# Mutating a minibinder against bacterial RidA

The starting design is an 85-residue minibinder that lays a four-stranded sheet across helices and nearby loops of its target, the bacterial enamine deaminase RidA.

Target sequence: MSHTLTNPPTLHDPVGFGYSHLAAAPAPDLVFVAGQYASGPDGGVPSADFAEQVELSFANLGTALAAAGLGFEHVARLGTYIVDHDEAKLEALLRVITRIWGEHPPAQTLLGVARLALPDMLFEVDAVAVRP

Starting binder sequence: RNLLYVEFDGNPDEALARIAAFAPPDDVDEVRDALLDAIEELEAQADSPGGIFAARHINTEAGGTYVLRLFRDGDDYLLLLTRAN

Modelled complex:
Amino acid sequence: MSHTLTNPPTLHDPVGFGYSHLAAAPAPDLVFVAGQYASGPDGGVPSADFAEQVELSFANLGTALAAAGLGFEHVARLGTYIVDHDEAKLEALLRVITRIWGEHPPAQTLLGVARLALPDMLFEVDAVAVRP
Amino acid sequence: RNLLYVEFDGNPDEALARIAAFAPPDDVDEVRDALLDAIEELEAQADSPGGIFAARHINTEAGGTYVLRLFRDGDDYLLLLTRAN
Repeated sequence: MSHTLTNPPTLHDPVGFGYSHLAAAPAPDLVFVAGQYASGPDGGVPSADFAEQVELSFANLGTALAAAGLGFEHVARLGTYIVDHDEAKLEALLRVITRIWGEHPPAQTLLGVARLALPDMLFEVDAVAVRP
Repeated sequence: RNLLYVEFDGNPDEALARIAAFAPPDDVDEVRDALLDAIEELEAQADSPGGIFAARHINTEAGGTYVLRLFRDGDDYLLLLTRAN
């Protein structure tokens, strides 16, 4: 058990929106994961499709976590960044978060942004994870 | 072009066939073996958090470079296979 997710009843229920309000760990051993995007082995972006870029970005997050000896269950917080955010893109992101975390999504800040570091990037995700 | 995106349930045959169309012939067997190995890993961990994602970095004898990523959701899989140009 790396952290505890809590959703106070005095706030709205966030789980259906794909996040939790709080992630708490009493004496955390923290791992900060840099922003992951839909990179292939060369660092280029092999897909122009938003949903494919979300999937590949989360796969790259999983790969980074595995290199630290961690899994998706150790993620306490996500940062998510959508170029030209709209409701269809939000739904694509929610499908991936729900598939990975089910009823226990991490805390999150989601931003709509004009551009990311590379012009072909449509989505980026960073994370803070906790070693149990 | 440099991404193969395949959903499949239980039976990897379509994913294996699409690897043969995606990769040069000299790389196909090594990439296919990595997929089958990742499936076995996830199925061995089916009841644990580790049973939802596996990754393989592949440098083939012929010099190809691939990253294979496999998500598992119950009996359904999502393959995301990328290669270097």

The binder's F53 and F71 lie against a largely nonpolar patch around target A59 and F72, while its R69 hydrogen-bonds to target N60 and the backbone of S39. Binder L78, L80 and T82 cover target E55 and L56 between them, and the first strand runs past target P46 and E52.

All the structures and binding effects described here are computed predictions, and none is a measurement. Each new design is made from, and compared with, the best one so far, called the working design.

## Y5H

What happens when histidine replaces tyrosine on the first strand? Y5H leaves predicted affinity about the same. The tyrosine rests against target E52 and E55, whereas the smaller histidine touches only E52 and hydrogen-bonds to it. Binder T82 also loses target L56. The gains and losses may cancel, and the mutation is not kept.

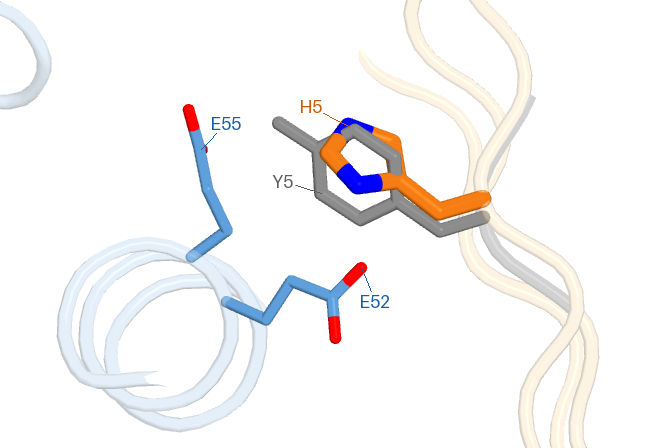
Y5H beside target E52 and E55, with the old side chain in gray, the new one in orange and target residues in blue. These views use one predicted model apiece and draw its polar contacts as dashes; only those that persist from model to model count as bonds in the text.

## A21E, S48T and V67E

How do A21E, S48T and V67E fare together? Predicted affinity increases, and this becomes the working design. Binder positions 21, in the first helix, and 48, in a loop, make no lasting target contact before or after. On the third strand, E67 only grazes target P41, which valine packed against.

Nearby, binder R69 leaves target L56 and gains hydrogen bonds to target T63 and the A59 backbone. Those bonds may explain the gain, but no single mutation can take the credit.

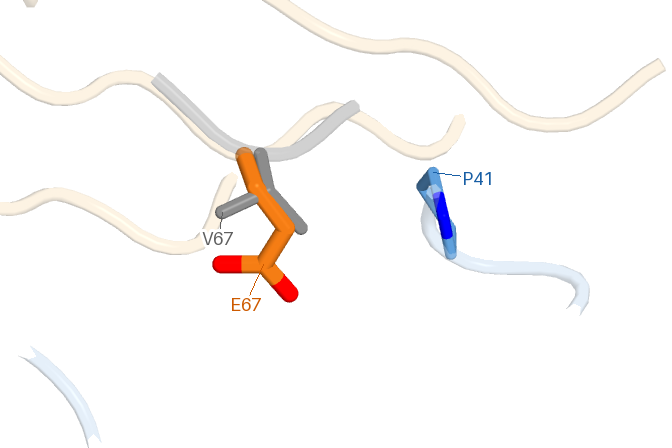
V67E beside target P41.

## I52L

Does swapping a loop isoleucine for its isomer matter? With I52L, the predicted effect is roughly neutral. Isoleucine sits against target F72 and I100, while leucine merely brushes I100. This nonpolar contact seems to contribute little, and the working design keeps I52.

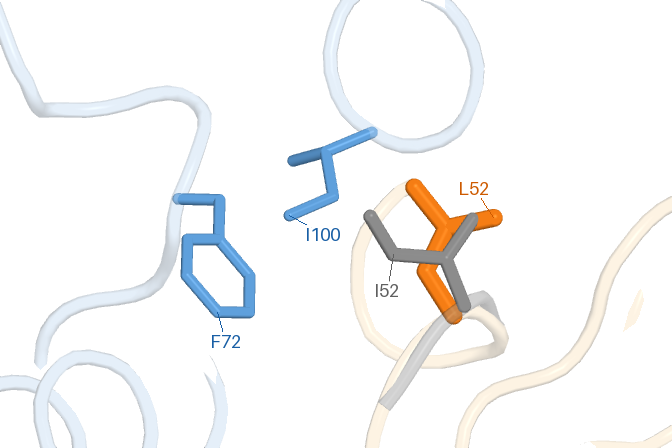
I52L with target F72 and I100.

## I52N, T65W and R69H

What comes of combining I52N, T65W and R69H? Predicted affinity hardly moves, and none is carried forward. The polar N52 gives up target F72 and I100, and binder P49 loses target E73. On the third strand, H69 retains packing with target A59 and a hydrogen bond to T63, but lacks arginine's bonds to N60 and the A59 backbone.

Meanwhile, the large W65 settles against target P41, which threonine only skimmed, and binder E67 joins it. That added packing may offset the losses.

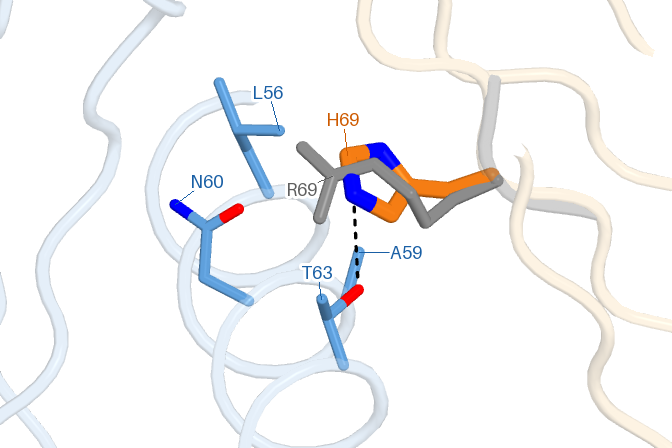
R69H among target L56, A59, N60 and T63.

## L3P, F71V and L78E

How does the binder respond to L3P, F71V and L78E? Predicted affinity decreases sharply, so all are dropped. The variant cannot be placed reliably on the target, leaving its contacts unknown.

In the working design, L3 touches target P46 and E52, F71 nestles among target F58, A59, F72, R99 and I100, and L78 lies on target E55. Proline could disrupt the first strand, valine could leave the phenylalanine's site underfilled, and glutamate could repel target E55. Their effects cannot be separated here.

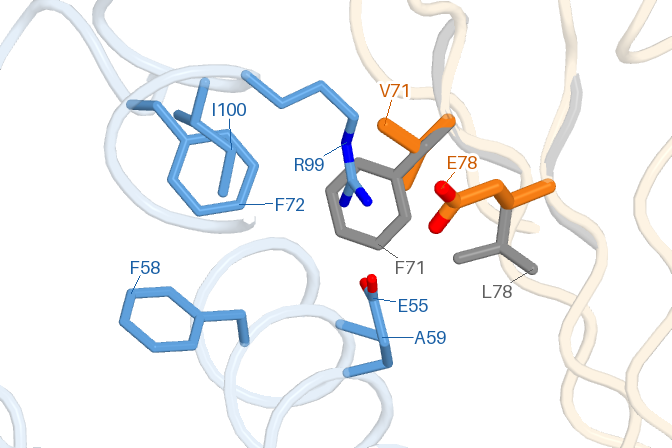
F71V and L78E laid onto the earlier design's pose, with target E55, F58, A59, F72, R99 and I100.

## F53I

What does isoleucine do in place of the second strand's phenylalanine? The predicted effect of F53I is negative, and F53 stays. Both side chains meet target A59, G62 and F72, but the surroundings shift. Binder P49 and I52 lose their contacts, A55 reaches target T63, and T65 and E67 move onto target P41. A branched side chain may fit this surface less well than a flat ring.

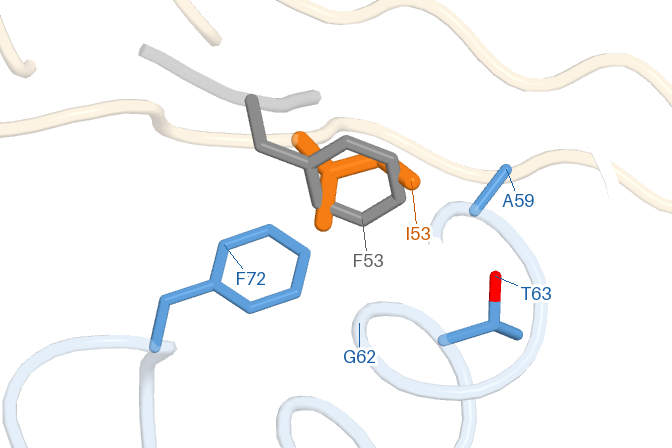
F53I against target A59, G62, T63 and F72.

## Y5H, revisited

What does Y5H do with A21E, S48T and V67E in place? This time predicted affinity increases, and H5 joins the working design. Histidine again trades contact with target E55 for a hydrogen bond to E52, whose carboxylate is a natural partner for a ring NH. Binder L80 loses target L56.

The same local exchange made no clear difference in the starting design. The rest of the sequence apparently matters, though the contacts do not show why.

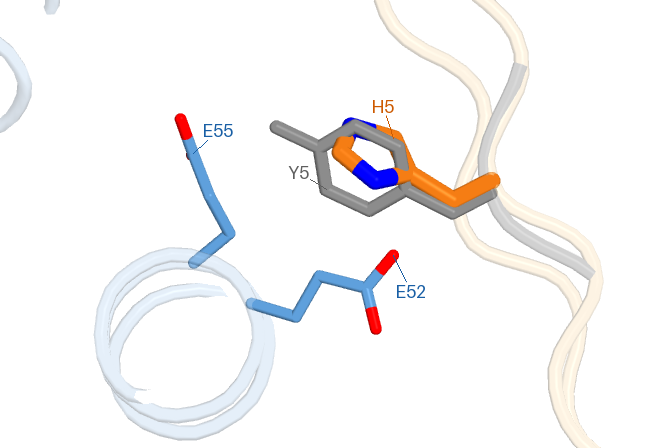
Y5H next to target E52 and E55.

## D73Y

And if an aspartate on the third strand becomes tyrosine? D73Y decreases predicted affinity and is set aside. Either residue lies against target R99, but with tyrosine present, binder F71 loses its own contact with that arginine. The small, negative aspartate may complement the positive charge while leaving room for its neighbor.

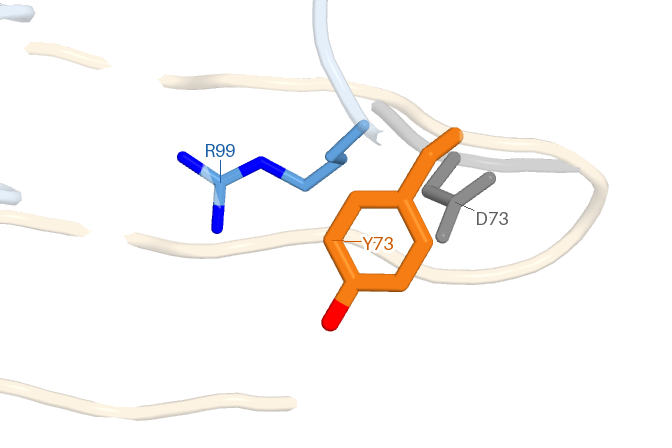
D73Y beside target R99.

## R69Q

How does glutamine compare with arginine on the third strand? R69Q has a positive predicted effect and is carried forward. Glutamine preserves the packing against target A59 and the hydrogen bonds to N60, T63 and the A59 backbone. Elsewhere, binder F53 gains target T63, L80 regains target L56, and L3 loses target E52.

An amide can both donate and accept hydrogen bonds. It plausibly serves the same partners with less bulk, letting neighboring side chains settle closer.

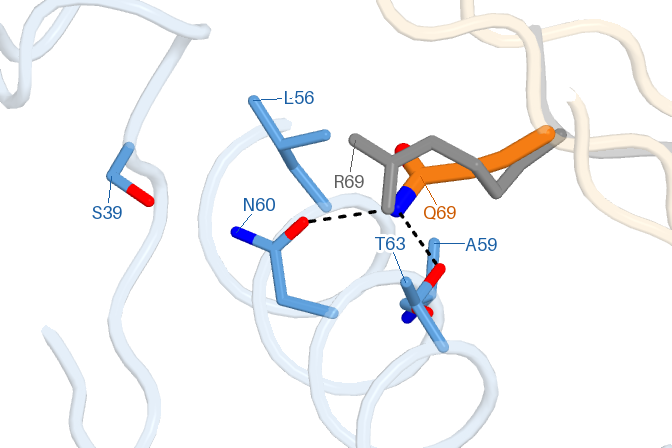
R69Q with target S39, L56, A59, N60 and T63.

## F53H

What if binder position 53 carries a polar ring? F53H brings a large decrease in predicted affinity and is discarded. Histidine still touches target A59, G62 and F72, but no longer T63. It hydrogen-bonds to the target A59 backbone, while binder Q69 loses its bond there. Binder L3 picks up target E52 and L56.

Taken with F53I, this suggests that the site prefers a ring that is both large and nonpolar.

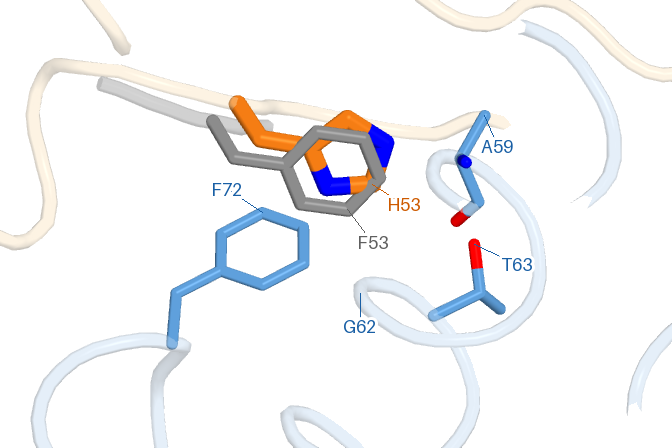
F53H against target A59, G62, T63 and F72.

## N2D, H5R and Y66R

Where do N2D, H5R and Y66R take the design? The predicted effect is strongly negative, and none is kept. Binder D2 and R66 press against target P46 and P41 respectively, which their predecessors only grazed. R5 replaces histidine's hydrogen bond to target E52 with a salt bridge to E55, but also comes close to the positive target R99.

Binder E67 gains a hydrogen bond to target T63, while binder P49, I52 and T65 lose packing. Repulsion from target R99 may contribute, though H5R is not tested alone.

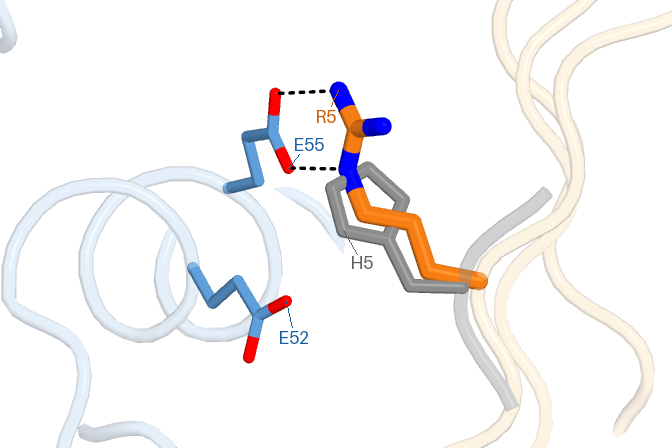
H5R near target E52 and E55.

## Y66I, L78A and L80H

What follows from Y66I together with L78A and L80H on the fourth strand? Predicted affinity decreases steeply, so the working design stands. I66 has no stable target contact, and the short A78 abandons target E55 and just brushes R99. H80 keeps leucine's contacts with target E55 and L56 and adds A59, putting a polar ring against partly nonpolar surface.

Binder H5 loses its hydrogen bond to target E52, and binder E7 pairs with target R99 while nearing the like-charged E55. Losing the leucines' nonpolar cover is a plausible cause, but it is not isolated.

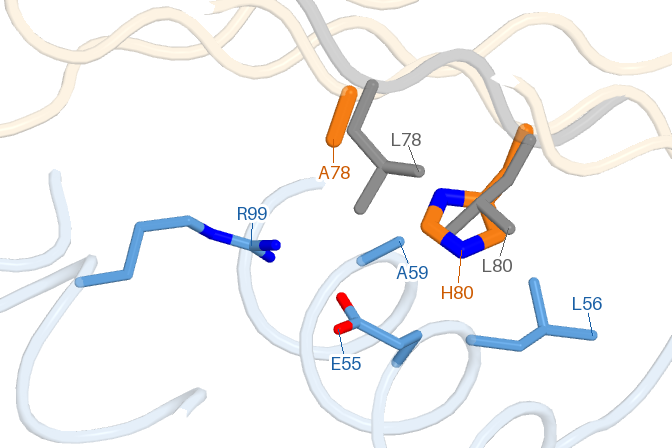
L80H and L78A with target E55, L56, A59 and R99.

## N2V

How does valine fare near the binder's amino terminus? The predicted effect of N2V is negative, and asparagine stays. Valine makes fuller contact with target P46 than asparagine's glancing one, but neighboring binder R1 loses its salt bridge to target E52. That charge pair may be worth more than the added packing.

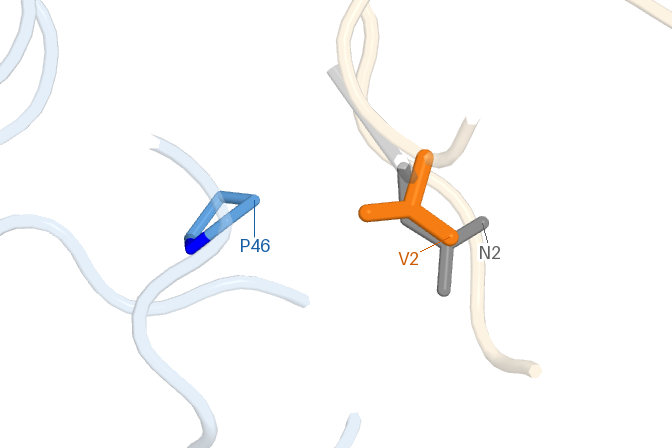
N2V beside target P46.

## P49R, Q69M and R83L

What is the combined effect of P49R, Q69M and R83L? Predicted affinity decreases greatly, and the set is dropped. In the loop, R49 loses proline's contact with target E73, while position 83 on the fourth strand remains at the fringe of target P41. Binder F53 slips off target T63.

M69 lies against target L56 and A59 but makes none of glutamine's hydrogen bonds. Leaving those polar partners unserved is a likely cost, although the other mutations may share the blame.

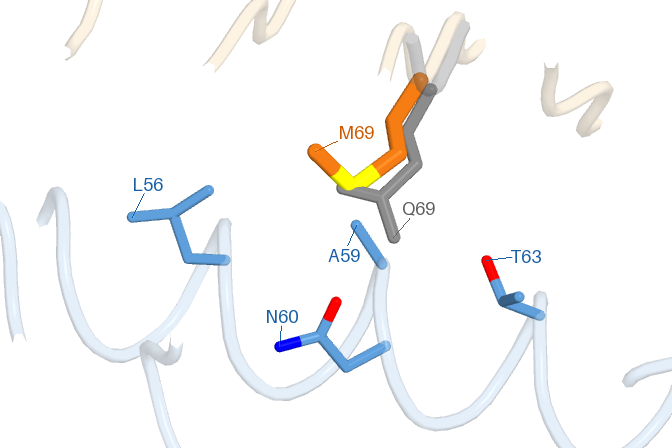
Q69M among target L56, A59, N60 and T63.

## E67D

Does shortening an acidic side chain on the third strand change anything? E67D leaves predicted affinity essentially level and is not adopted. Glutamate by now rests against target P41, and aspartate does the same, while binder L3 gains target E52. The position seems to tolerate either length.

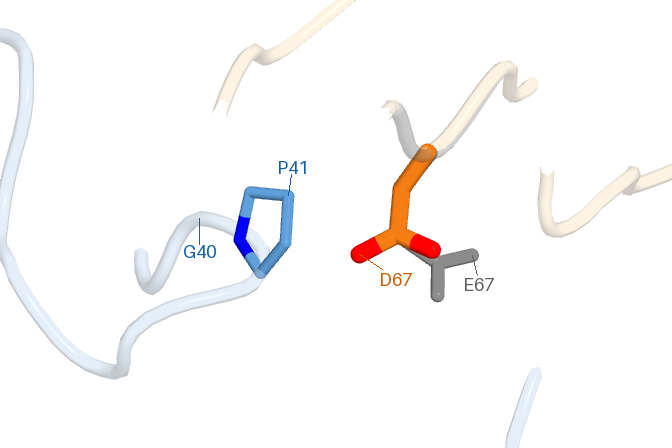
E67D near target G40 and P41.

## D73M

What does methionine do at binder position 73? D73M has a strongly negative predicted effect, so D73 remains. As with tyrosine, contact with target R99 persists, but binder F71 loses that arginine. Binder L3 gains target E52. Both replacements remove a negative charge and add bulk, and either change could account for the decline.

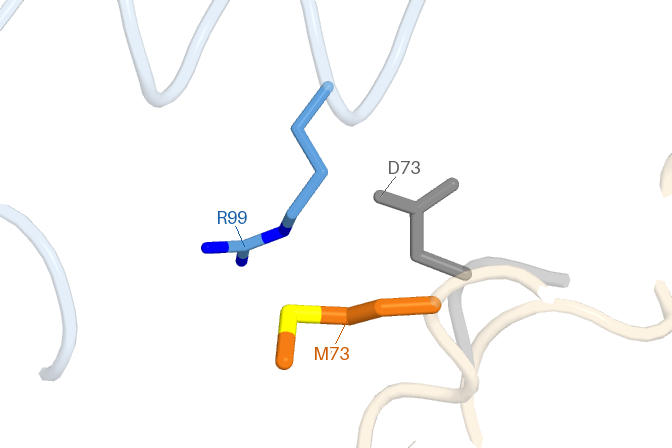
D73M beside target R99.

## P49A, Q69L and F71L

How do P49A, Q69L and F71L play out? There is a large decrease in predicted affinity, and none is retained. No dependable bound arrangement emerges, so only the old contacts offer clues. Binder P49 touched target E73, Q69 made hydrogen bonds that a leucine side chain cannot, and F71 filled the patch around target F72 and I100 with a broader surface than leucine offers. Any of these changes could contribute.

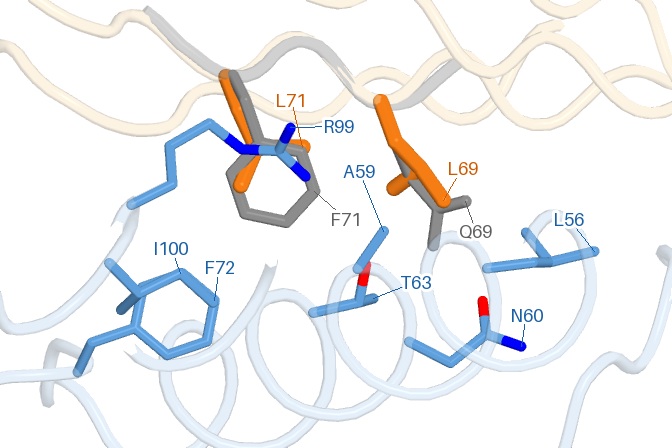
F71L and Q69L with target L56, A59, N60, T63, F72, R99 and I100.

## L3E

What happens when the first strand's L3 becomes glutamate? With L3E, predicted affinity decreases dramatically, and leucine stays. Leucine sits against target P46, whereas the variant has no trustworthy placement. Glutamate may sacrifice nonpolar packing and bring a negative charge too near target E52.

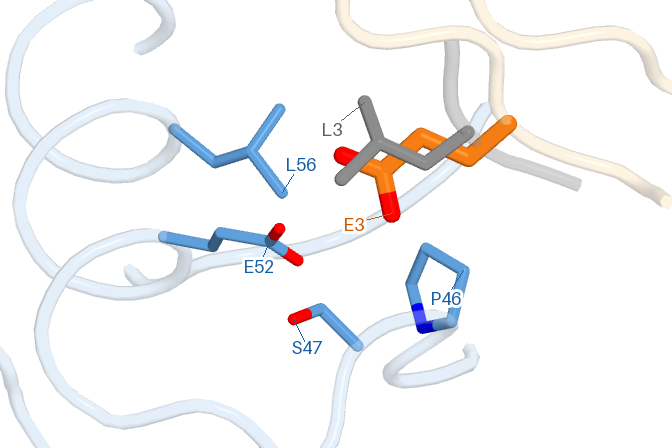
L3E with target P46, S47, E52 and L56.

## The final design: Y5H, A21E, S48T, V67E and R69Q

The best design overall is the one that adds R69Q to Y5H, A21E, S48T and V67E. Its predicted affinity is far higher than that of the starting design, and its interface is modelled with confidence.

Final binder sequence: RNLLHVEFDGNPDEALARIAEFAPPDDVDEVRDALLDAIEELEAQADTPGGIFAARHINTEAGGTYELQLFRDGDDYLLLLTRAN

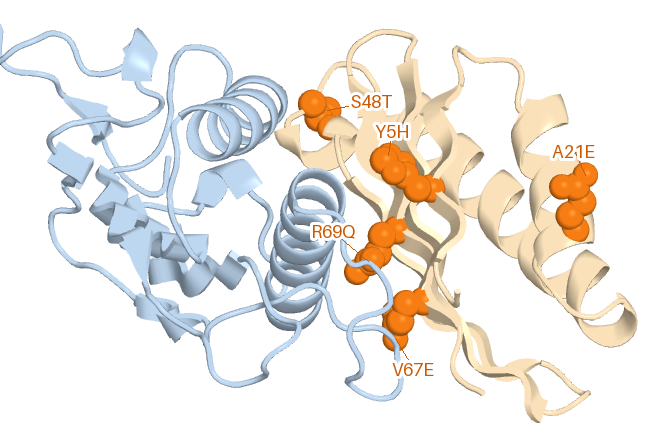
The whole final complex, with the target in pale blue, the binder in pale orange and side chains that differ from the start as orange spheres.

## What this target wants from a binder

The predictions favor a nonpolar sheet face with a few well-placed polar groups. Phenylalanines at binder positions 53 and 71 cover the patch around target A59 and F72, while leucines at 3, 78 and 80 meet target P46, E55 and L56. Single mutations support F53 and L3, whereas the case for the others rests on combined changes.

Among the polar positions, the models prefer glutamine at binder 69 to bond with target N60, T63 and the A59 backbone, and aspartate at 73 beside target R99. Target E52 pairs with binder R1 and H5, although histidine's benefit depends on the surrounding sequence. Binder positions 52 and 67 tolerate conservative swaps.

The predictions argue against glutamate at binder position 3, valine at 2, isoleucine or histidine at 53, and bulky neutral residues at 73. Less directly, they disfavor shrinking F71, replacing the leucines at 78 and 80, putting arginine at 5 or making 69 nonpolar. A new contact is best judged together with whatever its neighbors lose.